Design review: a minibinder for a Ferrimonas WD40-like beta-propeller repeat

A tryptophan on a surface loop marks the site on the target, a WD40-like beta-propeller repeat from Ferrimonas. The site also includes other aromatic residues, a glycine-rich loop bearing a leucine, and several charged loops. The binder is a helical protein of 94 residues. Every structure and binding outcome described here is computed rather than measured.

Target sequence: MVTSLMLAAALAAPHPPQLRPLPPVLDEISGIAWDGRQLWAHNDSGDSARLFRFSAQGEPLGQVRFSGVRARDWEDVASDGEHLFVADCGNNRGNREDLTIYRTPIPEGEGPVSAVPIQFSFAEQTDFSRKGYTHNFDCEALVATKESLWVFSKNWGNGRSRVYKLPKIPGSYRVEAQQSLPVWGYISAADWQPQTGKLALLGYRGGLNFNAFVWIADLTEQGVDWEHAKEYQPVGDGQWEALTWISPDTLLLGKESSDVSDAGWQLWQPPKATE

Starting binder: MSEEELEKEVDSIFFPYNYAVRKFIKKIKKVLKKDREKAERLAREFLEEDFVDEEIREKFEQAFKAYFDKGFLGSLSKFADIREEFLEEARERQ

The two are predicted to dock like this:
Amino acid sequence: MVTSLMLAAALAAPHPPQLRPLPPVLDEISGIAWDGRQLWAHNDSGDSARLFRFSAQGEPLGQVRFSGVRARDWEDVASDGEHLFVADCGNNRGNREDLTIYRTPIPEGEGPVSAVPIQFSFAEQTDFSRKGYTHNFDCEALVATKESLWVFSKNWGNGRSRVYKLPKIPGSYRVEAQQSLPVWGYISAADWQPQTGKLALLGYRGGLNFNAFVWIADLTEQGVDWEHAKEYQPVGDGQWEALTWISPDTLLLGKESSDVSDAGWQLWQPPKATE
Amino acid sequence: MSEEELEKEVDSIFFPYNYAVRKFIKKIKKVLKKDREKAERLAREFLEEDFVDEEIREKFEQAFKAYFDKGFLGSLSKFADIREEFLEEARERQ
Repeated sequence: MVTSLMLAAALAAPHPPQLRPLPPVLDEISGIAWDGRQLWAHNDSGDSARLFRFSAQGEPLGQVRFSGVRARDWEDVASDGEHLFVADCGNNRGNREDLTIYRTPIPEGEGPVSAVPIQFSFAEQTDFSRKGYTHNFDCEALVATKESLWVFSKNWGNGRSRVYKLPKIPGSYRVEAQQSLPVWGYISAADWQPQTGKLALLGYRGGLNFNAFVWIADLTEQGVDWEHAKEYQPVGDGQWEALTWISPDTLLLGKESSDVSDAGWQLWQPPKATE
Repeated sequence: MSEEELEKEVDSIFFPYNYAVRKFIKKIKKVLKKDREKAERLAREFLEEDFVDEEIREKFEQAFKAYFDKGFLGSLSKFADIREEFLEEARERQ
């Protein structure tokens, strides 16, 4: 019966996916998450430690502020339906030693939110000097599965993304990659759909216009099934930095503003394998 | 090497710097509206970072100048010119 209700809701949507303006306050959107009822979003570095709330229809519902948390470089947000997880892990220059995921119960009100830190480091990284954009230890994408957190590296130098599995429990973890995925680009966001087990990885090839792509693959506690991964190019030009599943078959993608276009979002339904 | 493979190779060099410059331009946009001299100083400091070699600095100085004189569309035209320069250099090496 859940599939019937979700299909009816999707078919009842009055407007097919189109790029729509985001509120001006989200001009540098970097992360978005669907918690089963509401959307949560944040900006890139330079904003305060806060999340914005939206209804399923995209109506603004306010914001929450994190107390006792510095937003050094928030890159993604994820939910497992019980908690929000915020990745403060942007590492563009490869010199951070304080990568952190903040866990908080899904907020119900607008009051200040406390969070517990899940600290981590990449076991393969031994050089923390300030680097150019040629290193492979940037961090941009986070998903929460039922039992685990998963981080996908943004590799500037080799066109791959490493897969890291972390506990959801507060602590400090030195993590080894489980896989190295040949994504052929720069991963910028990720999400996992709990009903289908599908991972979506958003990234870009680069070039003048970014050339965004989405990889769709199965993700289980054993890792990503890359043998059956499929790539799509569902969106146009621009800096697409955020995505989340809003249903078993529909992704929401977010684009940053530029001087020539407003920040916006777009829905997309990946083709089903049996088509 | 095919043209597609050449563009991939060029973009692996061009795009990281183009990304860094575009991100920096977003950060100084408000500063430029209030204090152009400060914005120009910050851009100069950005281009003097250790990861920016001399050839890259010279190419992207033109993009910053276009941005300060003509705004984002002027800088976008210079990004396209810079990418084409990398492509021409790569074709000459074939």

Each variant is made from, and compared with, the working design, meaning the best design up to that point. Mutations are always in the binder.

1. F51->V: predicted binding improves over the working design. This loop position has no stable contact with the target as either phenylalanine or valine. Elsewhere, binder K23 gains a salt bridge to target E256, and binder E49 gains a backbone hydrogen bond with target R130. The smaller side chain may let the binder settle more favorably against these charged loops. V51 is carried forward.

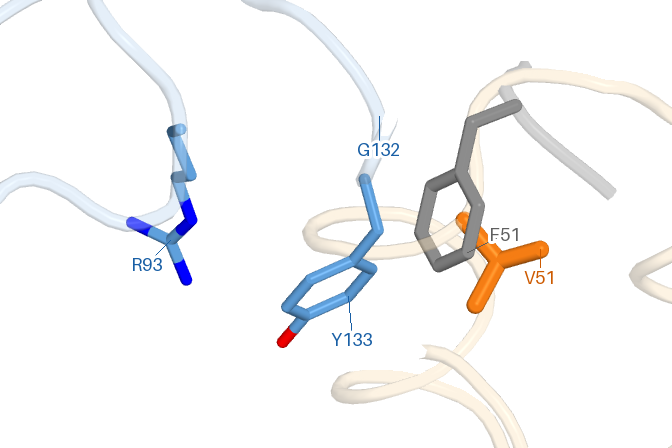
F51->V near target R93, G132 and Y133, with the old side chain in gray, the new one in orange and target residues in blue. Throughout, dashed lines are the polar contacts of just the one model drawn; the description keeps to bonds found in a majority of the models.

2. The V52->S variant, modelled with the target, seems to bind about as well as the working design. The valine, in the same binder loop, makes no lasting contact, and serine only grazes target G132. The added hydroxyl apparently finds no useful partner, and V52 stays.

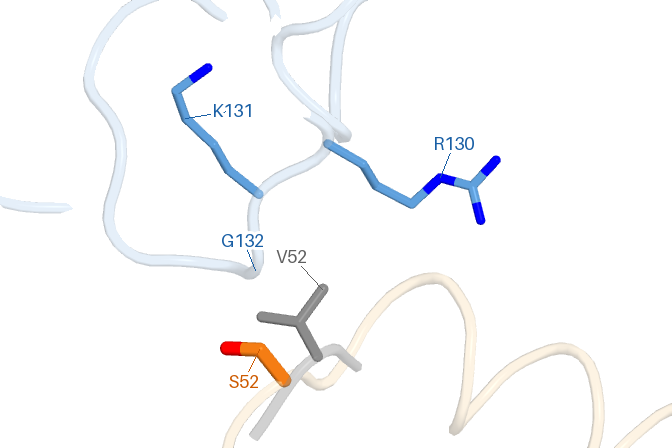
V52->S beside target R130, K131 and G132.

3. The predicted effect of S12->L, Y17->F and F72->P on binding is positive. In helix 1, S12 only brushes target W156 and Y186, whereas leucine rests against target W184, a plausible hydrophobic gain. Phenylalanine at 17 gives up the tyrosine's packing and backbone hydrogen bond with target Y133, keeping faint contact with that residue and its neighbor T134. In helix 4, proline at 72 retains contact with target D259 but loses V260. Binder P16 also parts from target Y133. The leucine may outweigh these losses, but no mutation is isolated. All three are kept.

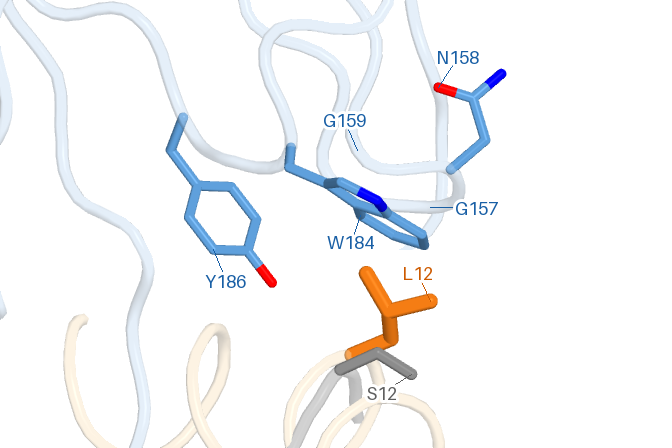
S12->L with target G157, N158, G159, W184 and Y186.

4. For L12->S, P16->D and R83->I, the predicted binding outlook is strongly negative. In the working design, L12 lies against target W184, P16 against target W156 and Y186, and R83, in helix 4, against target L208. The variant cannot be placed reliably on the target, so its contacts are unknown. A carboxylate among aromatic rings at position 16 could be costly, though either other mutation may contribute. None is retained.

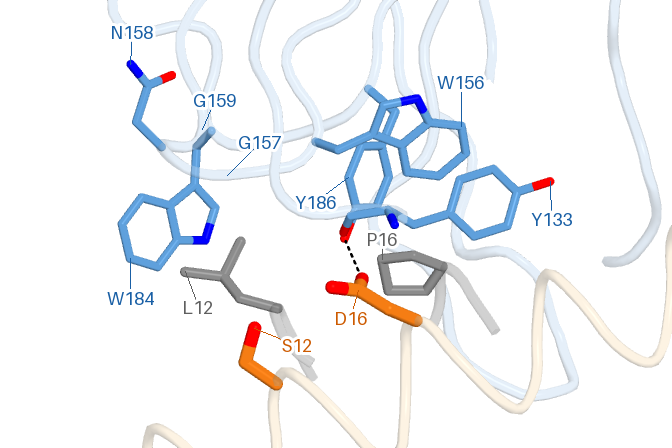
P16->D and L12->S with target residues including Y133, W156, W184 and Y186.

5. F15->L, I25->M and F79->L: modelled binding deteriorates. F15, in helix 1, sits among target Y186, Y204, G206, G207 and F210. Leucine keeps most of these neighbors, trading G207 for R205, but may fit them less well than a flat ring. Position 25 stays off the target, and position 79 still skims target L208. Binder K29 loses its salt bridge to target D259, and binder R83 leaves target L208. Binder D11 shifts from target G207 to G206, while binder Y19 and K26 reach target Y204 and E28, respectively. No single cause can be assigned, and the working design stands.

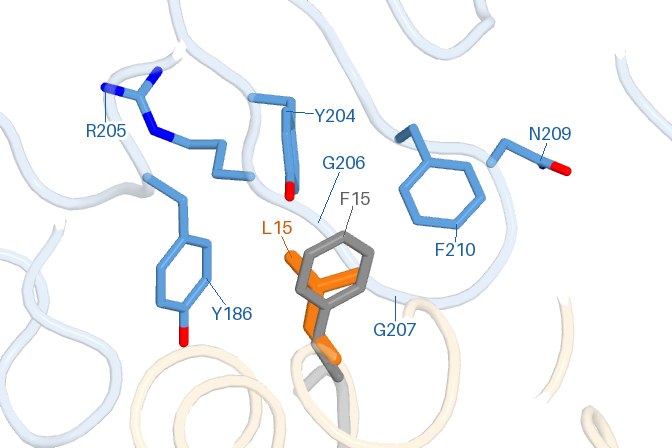
F15->L among target residues including Y186, Y204, G206 and F210.

6. The variant with F14->M, K29->R and A80->W is modelled as a much weaker binder. F14, in helix 1, leans on target G207 and L208, while methionine hardly reaches L208. Arginine at 29 preserves the salt bridge to target D259, and tryptophan at 80, in helix 4, meets target L208 as alanine does. Binder K26 adds contact with target E28. Losing the ring at 14 or crowding the loop from 80 could each explain the drop. All three mutations are discarded.

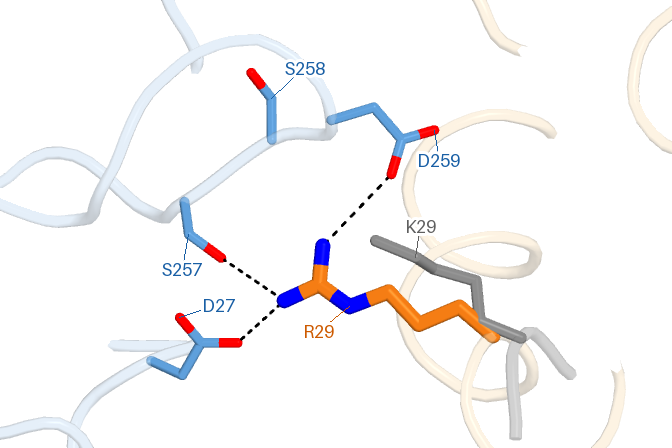
K29->R with target D27, S257, S258 and D259.

7. The computed effect of R22->V on binding is negative. From helix 1, arginine forms a hydrogen bond to the backbone of target L208. Valine's short, nonpolar side chain cannot do so and only brushes target Q239. Binder P16 regains contact with target Y133, but this apparently does not make up for the lost bond. R22 stays.

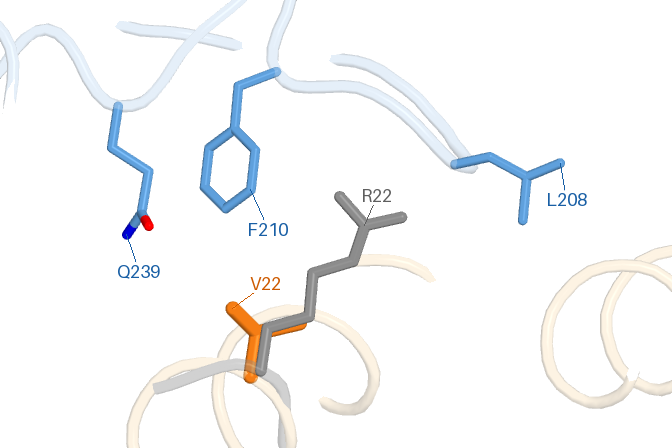
R22->V with target L208, F210 and Q239.

8. For E7->K, K33->E, F79->L and F86->M, the predicted binding outlook is positive. Positions 7 and 33 in helix 1 and 86 in helix 4 have no persistent target contact before or after, and position 79 remains at the fringe of target L208. Elsewhere, binder F15 adds target R205, binder P16 adds target Y133, and binder D11 moves from target G207 to G206. Binder K29 loses its salt bridge to target D259, and binder A80 leaves target L208. Helix 1 may be seated a little differently, but the contacts do not reveal which mutation helps. All four are carried forward.

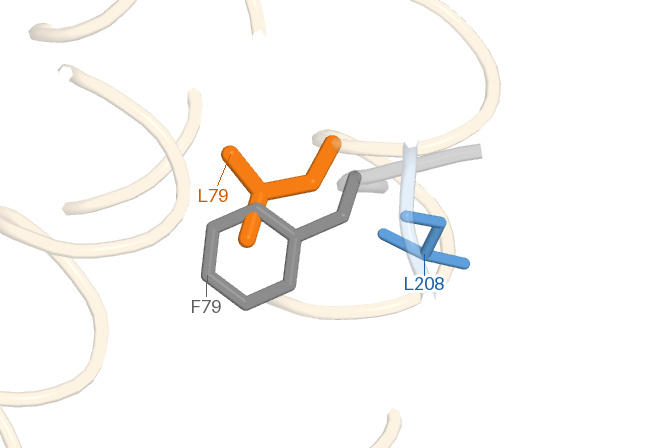
F79->L beside target L208.

9. L42->K: predicted binding holds steady. This helix 2 position engages the target with neither side chain, which probably explains why the added charge makes little difference. L42 is retained.

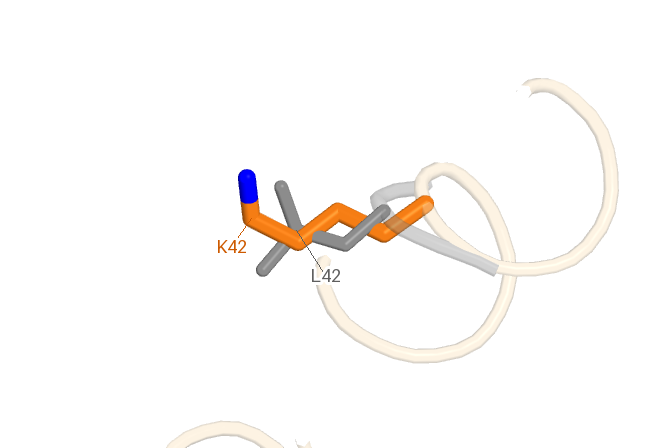
L42->K, with no target residue close enough to draw.

10. The variant with P16->K, N18->G, L79->M and L87->M is predicted to be a far weaker binder. In the working design, P16 nestles against target Y133, W156 and Y186, and N18 hydrogen-bonds to the backbone of target G207 and L208. In helix 4, L79 has only marginal contact and L87 none that lasts. The variant has no dependable modelled placement, so new contacts cannot be read. Glycine removes the bonding amide and may loosen helix 1, while lysine brings charge to an aromatic surface. Either could hurt, and the set is dropped.

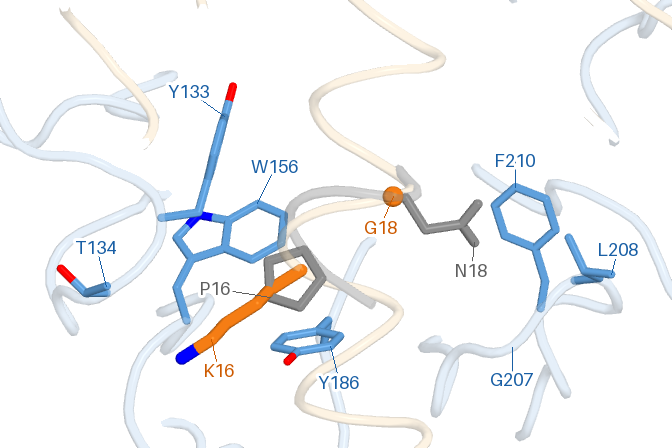
P16->K and N18->G with target residues including Y133, W156, Y186, G207 and L208.

11. The expected effect of D81->E on binding is neutral. The mutation lengthens a helix 4 side chain without changing its charge, and neither form holds a contact with the target. D81 remains.

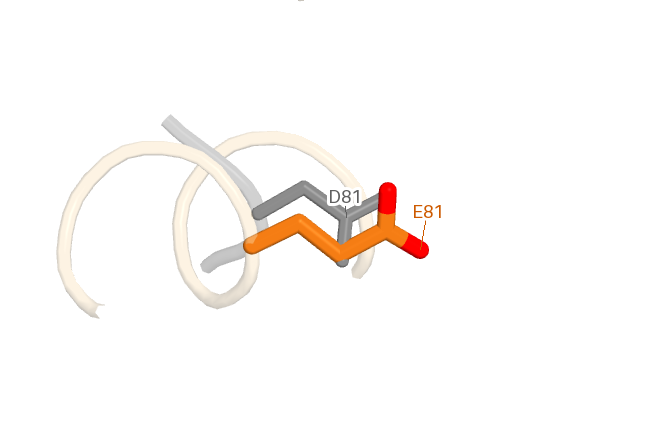
D81->E, with no target residue near enough to show.

12. For D11->N, P16->K, D50->N and L79->M, the computed binding outlook is strongly negative. Asparagine at 11 loosens the contact with target G206. Lysine at 16 keeps proline's aromatic neighbors and adds hydrogen bonds to the backbone of target Y133 and W156. In helix 2, neutralizing D50 exchanges salt bridges to target R93 and R130 for a hydrogen bond to R93 and contact with Y133. Position 79 stays marginal. Binder L12, F17 and N18 lose their packing against target N158, T134 and L208, respectively, while binder L12 and Y19 gain hydrogen bonds with target Y186 and E241. Both lost charge pairing and a disturbed helix 1 may contribute. Nothing is kept.

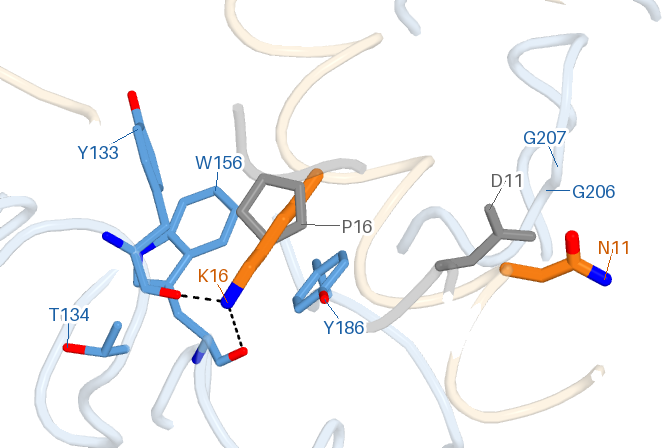
P16->K and D11->N with target Y133, T134, W156, Y186, G206 and G207.

13. P16->K alone: predicted binding deteriorates sharply. Lysine again touches target Y133, W156 and Y186 and adds the backbone hydrogen bonds. Again binder L12 moves from target N158 to Y186, and binder F17 and N18 lose their packing against target T134 and L208. This mutation is therefore sufficient for a large loss, and probably contributes to variants 10 and 12. Compact, nonpolar proline seems to fit where a long, charged side chain displaces its neighbors, despite the extra hydrogen bonds. P16 stays.

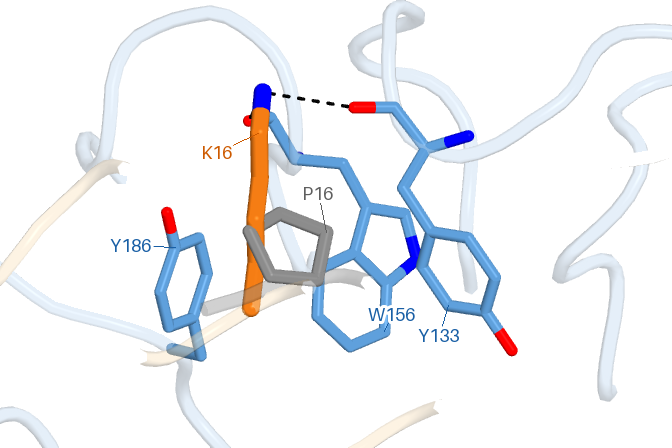
P16->K with target Y133, W156 and Y186.

14. The F15->N variant, modelled with the target, appears to be a far weaker binder. Asparagine keeps contact with target Y186 and G206 and bonds to the G207 backbone, but gives up Y204, R205 and F210. Binder D11, F14 and F17 also lose target G206, G207 and T134, respectively. A small polar group apparently cannot replace a ring in this aromatic pocket, a reading consistent with the leucine in variant 5. F15 is retained.

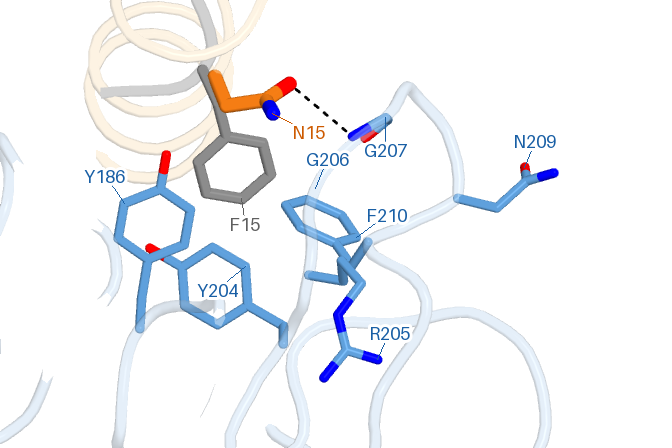
F15->N among target residues including Y186, Y204, R205, G207 and F210.

The best design overall is variant 8, which carries E7->K, S12->L, Y17->F, K33->E, F51->V, F72->P, F79->L and F86->M. It is predicted to bind far better than the starting binder, and its interface is modelled with confidence.

Final binder: MSEEELKKEVDLIFFPFNYAVRKFIKKIKKVLEKDREKAERLAREFLEEDVVDEEIREKFEQAFKAYFDKGPLGSLSKLADIREEMLEEARERQ

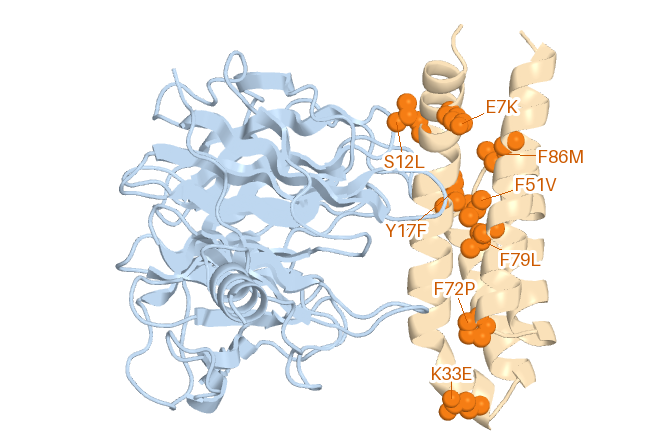
The whole final complex, with the target in pale blue, the binder in pale orange and side chains that differ from the start as orange spheres.

The predictions favor a binder that lays helix 1 across the target's aromatic residues and its loop from G206 to L208. Single mutations give the clearest support for an aromatic ring at binder position 15, against target Y186, Y204 and F210; a compact proline at 16, against target Y133, W156 and Y186; and a long hydrogen-bond donor at 22, reaching the target L208 backbone. Valine is favored over phenylalanine at binder position 51, apparently indirectly. Support for binder L12, F14 and N18 comes only from combined mutations, and Y19 joins the aromatic contacts but is untested.

Around this core, the models favor complementary charges, though none is tested alone: binder K23 and K26 face target D27, E28, D44 and E256, and binder E49 and D50 face target R93 and R130. The predictions disfavor charge at binder position 16, a small polar residue at 15 and a short nonpolar one at 22. At 15 and 16, new hydrogen bonds do not compensate for lost packing in the models.